# Designing an antibody Fv against a Gordonia Xre family protein

The target is a putative Xre family DNA binding protein from Gordonia, possibly one domain of it: MIDYDTREAAFRAEMTADERAESDARTKNIELQGHLAQVTYDARTRAGLTLADLAERIGEPVDFVEDIEDSGVTPTIELLDRIARACGERLTFTFTAA

The starting Fv, numbered sequentially along each chain: VH: EVKLLESGPGLVQPSQTLSLTCTVSGFPLTIYSVSWVRQPPGKGLEWIAAIWNDGYTYYNSALKSRLSINRDTSKSQVFLKMNSLQTEDTAIYFCTRVNNYGSPQYWGPGTMVTVSS VL: DIQMTQSPPSLSASLGDKVTITCQASQDISNSLAWYQQKPGKAPRQLIRYTSRLRLGTPSRFSGSGSGRDFSFSISNVASEDIASYYCLQSYSPPTFGAGTKLEIK

Computed backbone of the complex, before any changes:
């Protein structure tokens, strides 16, 4: 039986402390970007819109809207607001305790 | 239109250094990220390296000691170097545009690299 | 690294069949799984990302499902143009591909 915790520990031991900190920070940022992609996808599908429908409503190319939903590009707050309005929704957000 | 095109030496000898270039068009490298995937003949796909839109680089752990990825954003080019080539490095090398997780969205046609004495 | 166990390594189907390919991750990867099609002599193309979301241009007879560690990819109404190898990819951490499944049509 292979202990993959041992294998993972060996990989982490090869990283410097600075490399581990940067990797952890990037993972958290990537997860946030994935959430923005999910929020966009959910709003569009709740509204019954195709990618082309949403692209037309917000004045962007269809492949750009797909890139947002794919986590290929990070939307600005202004763009997220336009997406929400196009889907008949409203952009809100809060900070919660960690 | 998103396009990626690989170029490389074709045939190289063992112990030499591989240098590959990916020339991209239809998107800026400052916004989108690029990775390399290889495929040995008759075998599966292996993700090997990425350079993200902010310049951060990451490498497959098994190959990390031999790999270097760089870019020139003004020329829309991404470069891959692999040192100490061996025959098992023979593969088609693909350049890909990836999302922020490293998942390939668009692929070049690939370039064959044969490592043979 | 996260290992992806893809099965079967090959399968043979008749036109109009439904086929299913599975991938199992060595750890929870949430929904960070994509499916790729590679026709003989061609570069792969992404068909599905985020487990079940079809890319623009992917026919609706392709589908994906699953979560956590266990994922499935299905082709309903298999057609001759579906002759290809299919790969899953996890991207929860450094990306890793499954070993692939070769689909043949008889």
């Amino acid at each position: 039986m292979i202990d993959y915790d041992t294998r993972e520990a060996a990989f982490r031991a090869e990283m410097t402390a600075d490399e581990r900190a940067e990797s952890d920070a990037r993972t958290k940022n990537i997860e946030l970007q994935g959430h923005l992609a999910q929020v966009t996808y959910d709003a569009r599908t709740r509204a019954g819109l195709t990618l082309a429908d949403l692209a037309e409503r917000i004045g962007e190319p269809v492949d750009f809207v797909e890139d947002i939903e794919d986590s290929g590009v990070t939307p600005t707050i202004e763009l997220l607001d336009r997406i929400a309005r196009a889907c008949g929704e409203r952009l809100t957000f809060t900070f919660t305790a960690a | 239109e998103v396009k990626l095109l690989e170029s490389g030496p074709g045939l190289v000898q063992p112990s030499q250094t591989l240098s590959l270039t990916c020339t991209v068009s239809g998107f800026p490298l400052t916004i989108y990220s690029v990775s390399w995937v290889r495929q040995p003949p008759g075998k599966g796909l292996e993700w090997i390296a990425a350079i993200w839109n902010d310049g951060y680089t990451y490498y497959n752990s098994a190959l990390k000691s031999r790999l270097s990825i760089n870019r020139d954003t003004s020329k829309s080019q991404v470069f891959l170097k692999m040192n100490s080539l061996q025959t098992e490095d023979t593969a088609i090398y693909f350049c890909t545009r990836v999302n922020n997780y490293g998942s390939p969205q668009y692929w070049g046609p690939g370039t064959m690299v044969t490592v043979s004495s | 690294d996260i290992q992806m166990t893809q099965s079967p390594p090959s399968l043979s189907a008749s036109l109009g069949d439904k086929v299913t390919i599975t991938c199992q991750a060595s750890q929870d990867i949430s929904n960070s799984l994509a499916w790729y099609q590679q026709k003989p002599g061609k570069a792969p193309r992404q068909l599905i990302r985020y487990t079940s979301r079809l890319r623009l241009g992917t026919p609706s007879r392709f589908s994906g499902s699953g979560s956590g560690r266990d994922f499935s990819f299905s082709i309903s109404n298999v057609a001759s143009e579906d002759i290809a190898s299919y790969y899953c990819l996890q991207s929860y951490s450094p990306p890793t591909f499954g070993a692939g499944t070769k689909l043949e049509i008889k």

All structures and binding effects here are computed estimates that experiments would need to confirm.

## Around the heavy-chain loops

Trial 1 combines heavy-chain Y32W/N100A/Y101H with light-chain R53S. The original residues hydrogen-bond to the target's Asp67, Gln33, Ile30 and Gln38, respectively. The target is predicted to find this variant a far looser partner. No reliable pose emerges, so no single swap can be blamed.

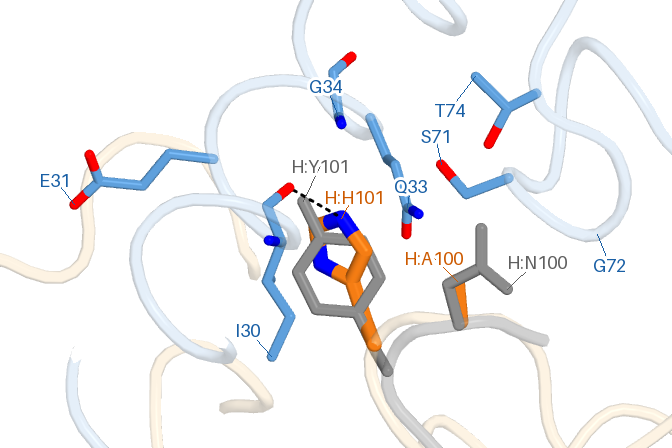
Heavy-chain N100A/Y101H near target Ile30, Gln33 and Ser71, with old side chains gray, new ones orange and target residues blue. Throughout, dashed lines are the polar contacts of just the one model drawn; the discussion ignores those that don't recur across predictions.

Trial 2 joins heavy-chain Y56G/Y58N/Y106E to light-chain Y50L. Tyr56 rests against target Arg26, Tyr50 contacts target Asp70 and Ser71, and the others touch little. The predicted binding verdict is unfavorable. Gly56 loses contact and Leu50 only grazes target Glu69, so the missing rings may be the cost.

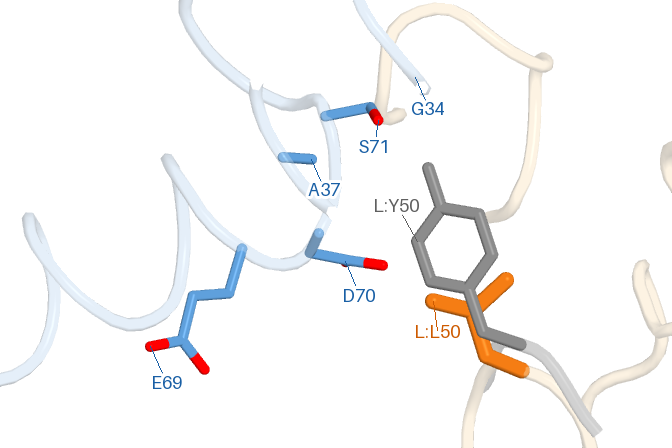
Light-chain Y50L beside target Glu69, Asp70 and Ser71.

Trial 3, heavy-chain R97K, alters a salt bridge to target Asp67. The model judges it detrimental. Lysine keeps the bridge, but heavy-chain Tyr32 loses its hold on Asp67. Arginine's broad, flat tip may organize this corner in a way that charge alone cannot.

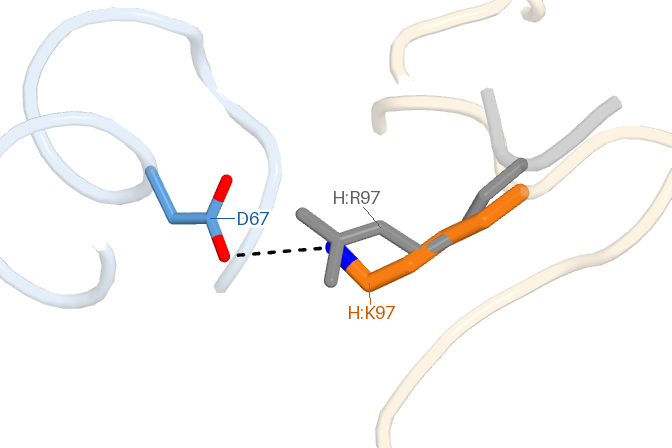
Heavy-chain R97K beside target Asp67.

Trial 4, heavy-chain N100F, replaces an asparagine that hydrogen-bonds to target Gln33 and Ser71. The swap stabilizes the modelled complex and joins the parent sequence. Phenylalanine keeps the backbone-to-backbone bond with Ser71 and lies across target Gln33, Ser71, Gly72 and Val73. Covering this loop with a ring appears to be worth more than the lost side-chain hydrogen bonds.

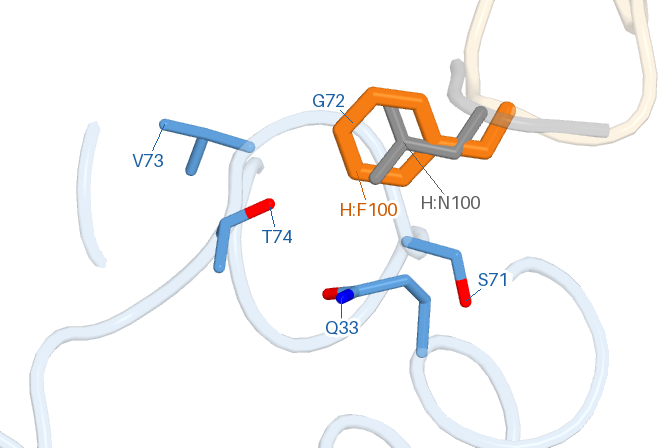
Heavy-chain N100F beside target Gln33, Ser71, Gly72 and Val73.

## The rim and the loops beside it

Trial 5, light-chain P94T, changes a proline with no lasting target contact. By the model's reckoning, it binds about as well as the parent sequence, which stays. Threonine reaches target Tyr4 and hydrogen-bonds to Glu8, perhaps too far out on the rim to matter.

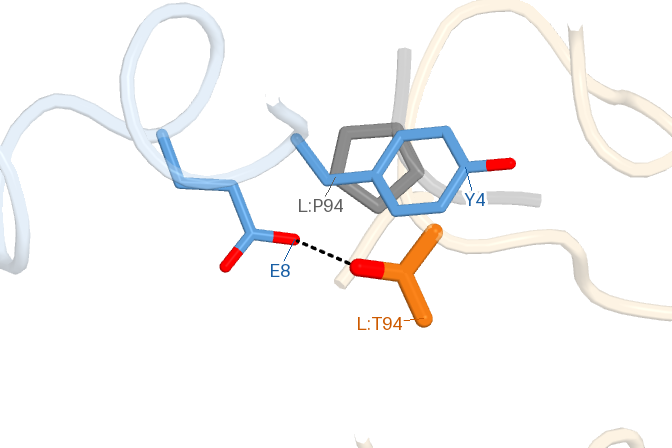
Light-chain P94T near target Tyr4 and Glu8.

Trial 6 pairs heavy-chain Y32K/D54M with light-chain R53N/L56Y. The old residues' target contacts include Asp67, Arg26, Gln38 and Val62, respectively. This makes a looser predicted partner. The pose shifts, and although Lys32 forms a salt bridge with Asp67, Met54 gives up the one with Arg26. The new charge pair apparently cannot offset the combined disruption.

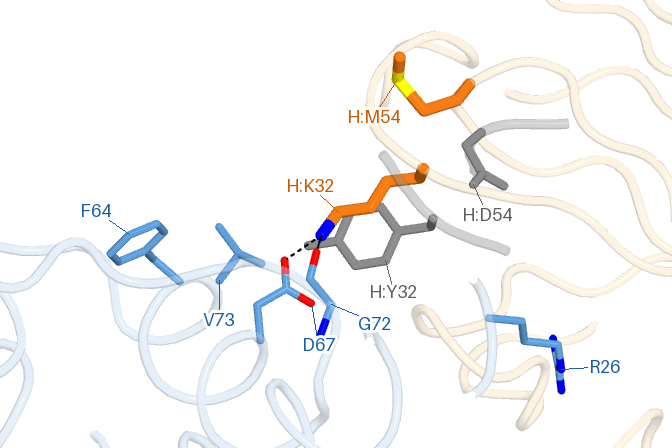
Heavy-chain Y32K/D54M with target Arg26, Asp67 and Gly72.

Trial 7, light-chain T51V, swaps a threonine that has no regular partner on the target. The computed verdict is neutral, and the swap is dropped. The similarly shaped valine makes no contact either, which probably explains the indifference.

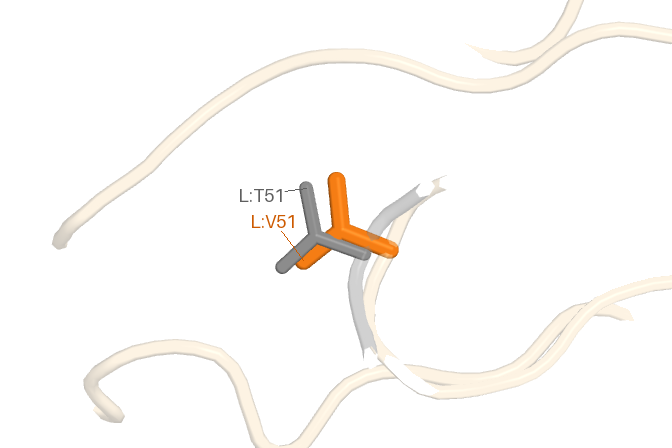
Light-chain T51V, with no target residue near enough to draw.

Trial 8 combines heavy-chain I31A/S33N/Q105T with light-chain P95V. Ile31 brushes target Gly72 and Val73, Gln105 hydrogen-bonds to target Asp70, and the other two stand clear. The set is predicted to be beneficial and enters the parent sequence.

The new side chains themselves touch little. Elsewhere, heavy-chain Tyr56 gains target Glu22, heavy-chain Tyr58 hydrogen-bonds to target Arg26, and light-chain Arg49 bridges to target Glu66, while some contacts of heavy-chain Tyr32, Phe100 and Tyr101 fade. The benefit may be indirect, and no one swap can claim it.

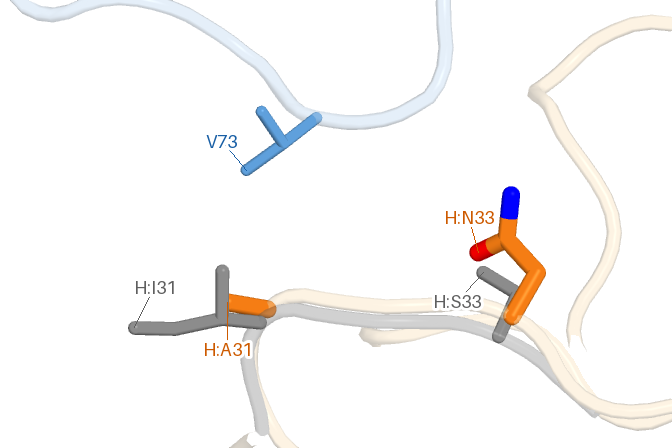
Heavy-chain I31A/S33N near target Val73.

## The acidic helix and the Ser71 loop

Trial 9, heavy-chain Y106V, removes a ring that only skims target Asp63 and Asp67. The complex's predicted stability is about unchanged, and the parent sequence stands. Valine loses touch and the pose moves, suggesting that the ring contributes little.

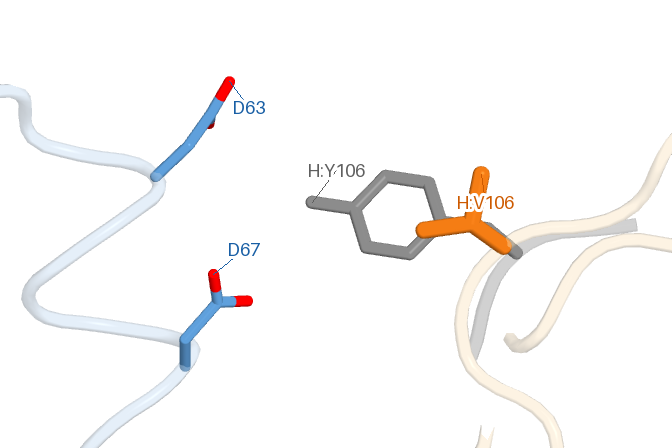
Heavy-chain Y106V near target Asp63 and Asp67.

Trial 10 brings together heavy-chain Y32F/R97Y and light-chain Y50W/R53H. On the target, Tyr32 covers Gly72 and Val73, Arg97 pairs with Asp67, Tyr50 holds Asp70 and Ser71, and Arg53 meets Gln38 and Tyr41. The model makes this a far weaker binder than the parent sequence. In a shifted pose, the Asp67 salt bridge and these hydrogen bonds to Ser71 and Gln38 disappear. Aromatic bulk seems a poor substitute for those polar links.

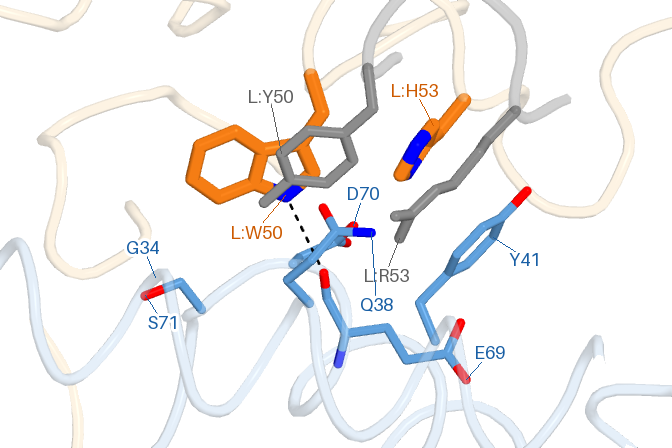
Light-chain Y50W/R53H near target Gln38, Tyr41, Asp70 and Ser71.

Trial 11 isolates heavy-chain R97Y, again replacing the salt-bridge partner of target Asp67. The target should find it a looser partner, according to the prediction. Tyrosine leans on Asp67 and hydrogen-bonds to the target's Gly72 backbone, while heavy-chain Tyr32 loses Gly72. Taken with the lysine result, this suggests that the site needs both arginine's charge and its shape.

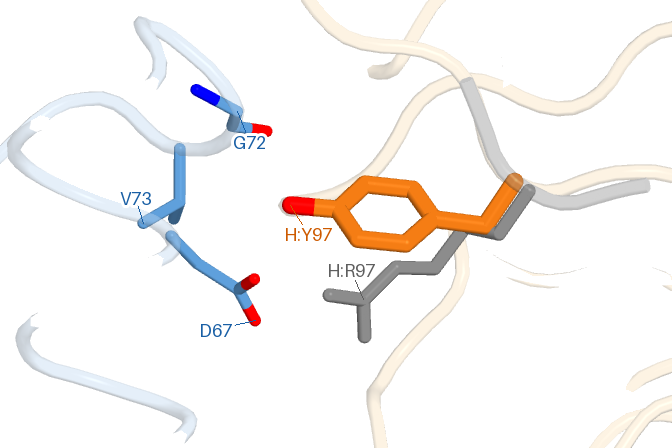
Heavy-chain R97Y beside target Asp67, Gly72 and Val73.

Trial 12 is heavy-chain Y32E/D54Y/F100L/Y101R. The three original rings cover target Ile30, Gln33, Gly34 and the Ser71 loop, while Asp54 pairs with target Arg26. The predicted verdict is strongly unfavorable. With no dependable pose to inspect, losing the rings and salt bridge together is only a plausible explanation.

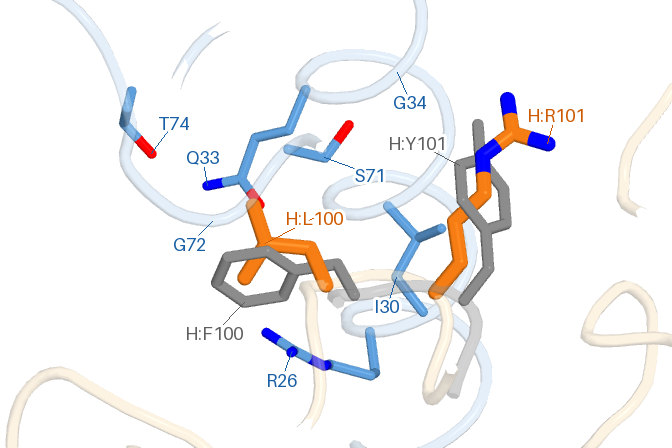
Heavy-chain F100L/Y101R near target Ile30, Gln33, Gly34 and Ser71.

Trial 13 combines heavy-chain A31W/Y32W with light-chain Y50D/R53S. The heavy-chain pair sits by target Gly72 and Val73, and the light-chain pair hydrogen-bonds to target Ser71 and Gln38. The model finds the set severely detrimental and settles on no trustworthy pose. The tryptophans may crowd the loop, and Asp50 may repel target Asp70.

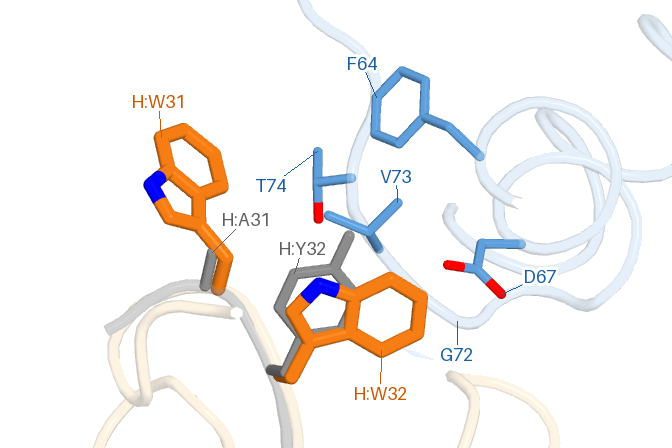
Heavy-chain A31W/Y32W, laid onto the earlier design's pose, near target Asp67, Gly72 and Val73.

## From Arg26 and Ile30 across to Asp70

Trial 14 joins heavy-chain Y56R/Y101Q to light-chain R49K/Y50E. On the target, Tyr56 touches Glu22 and Arg26, Tyr101 covers Ile30, Gly34 and Ser71, Arg49 bridges Glu66 and Asp70, and Tyr50 holds Asp70 and Ser71. The swaps greatly destabilize the modelled complex. Lys49 keeps its bridges, but the pose shifts and heavy-chain Asp54 loses Arg26. Like charges may contribute, since Arg56 sits near Arg26 and Glu50 near target Glu69.

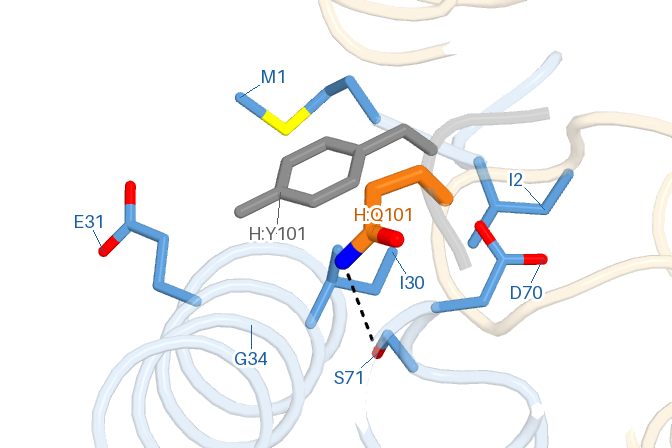
Heavy-chain Y101Q near target Ile30, Gly34 and Ser71.

Trial 15, heavy-chain Y101L, changes only the ring spanning target Ile30, Gly34 and Ser71. By the model's reckoning, it binds more weakly than the parent sequence. Leucine retains just Ile30. Glycine's lack of a side chain leaves a flat patch on the helix, which tyrosine probably covers better than a branched residue can.

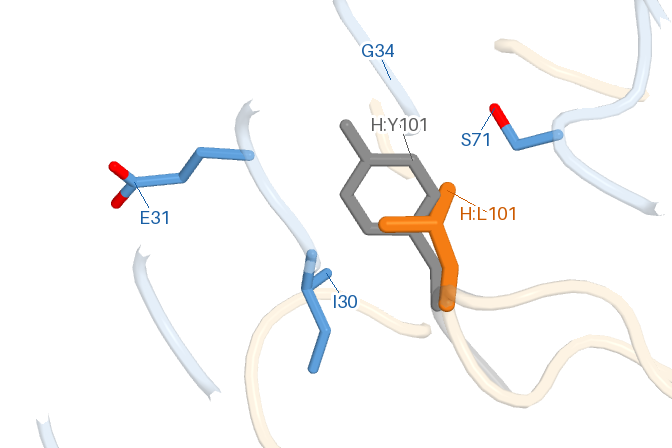
Heavy-chain Y101L beside target Ile30, Gly34 and Ser71.

Trial 16, heavy-chain T105R, replaces a threonine in faint contact with target Asp70. The target is predicted to find an essentially unchanged partner, so the swap is left out. Arginine forms salt bridges with target Asp63, Glu66 and Asp67, while light-chain Arg49 stops pressing against Asp70. The cost of shedding water and immobilizing a long side chain may cancel the attraction.

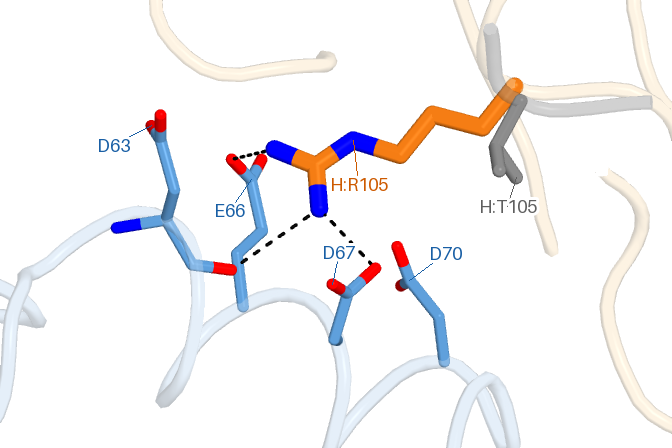
Heavy-chain T105R among target Asp63, Glu66, Asp67 and Asp70.

Trial 17 combines heavy-chain Y56D/F100N with light-chain S93G/P94G. Tyr56 rests on target Glu22 and Arg26, Phe100 on target Gln33, Gly72 and Val73, and Pro94 now on target Tyr4, while Ser93 is free. The computed verdict is strongly unfavorable. In a shifted pose, Asp56 pairs with Arg26 and Asn100 regains hydrogen bonds, but no longer covers Gly72 and Val73. That fits trial 4, though the other swaps may share the blame.

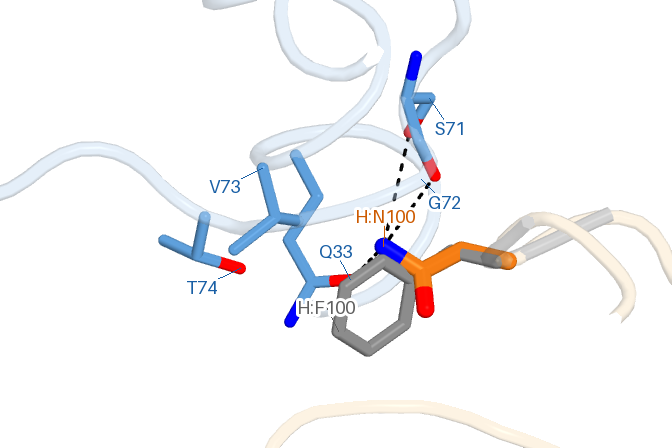
Heavy-chain F100N beside target Gln33, Ser71, Gly72 and Val73.

## What this target wants

The best design comes from trial 8 and carries heavy-chain I31A/S33N/N100F/Q105T and light-chain P95V. It is predicted to bind far better than the starting Fv: VH: EVKLLESGPGLVQPSQTLSLTCTVSGFPLTAYNVSWVRQPPGKGLEWIAAIWNDGYTYYNSALKSRLSINRDTSKSQVFLKMNSLQTEDTAIYFCTRVNFYGSPTYWGPGTMVTVSS VL: DIQMTQSPPSLSASLGDKVTITCQASQDISNSLAWYQQKPGKAPRQLIRYTSRLRLGTPSRFSGSGSGRDFSFSISNVASEDIASYYCLQSYSPVTFGAGTKLEIK

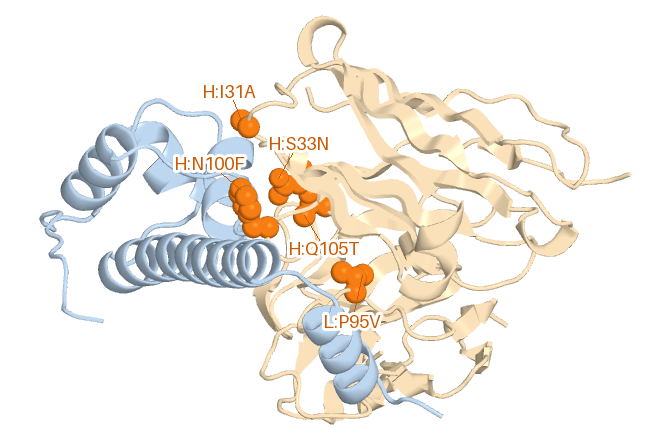
The whole complex, with the target pale blue, the binder pale orange and side chains that differ from the start as orange spheres.

The predictions favor rings over the target's Ile30, Gln33, Gly34 and Ser71 loop, and a specific charge partner for its Asp67. Single swaps support heavy-chain Phe100, Tyr101 and Arg97 in those roles.

Combined swaps suggest, less directly, keeping heavy-chain Tyr32 against target Gly72 and Val73, and heavy-chain Asp54 and Tyr56 around target Arg26. They also favor light-chain Tyr50 at target Asp70 and Ser71, and light-chain Arg53 at target Gln38 and Tyr41. Light-chain Arg49 and Arg55 complement target Glu66 and Asp70 in the model, though neither is tested alone.

Light-chain positions 51 and 94 and heavy-chain positions 105 and 106 tolerate the single swaps tried, but extra polar contacts at the rim bring no clear predicted gain. The predictions argue against replacing Arg97, trading the central rings for smaller or charged side chains, and placing like charges face to face.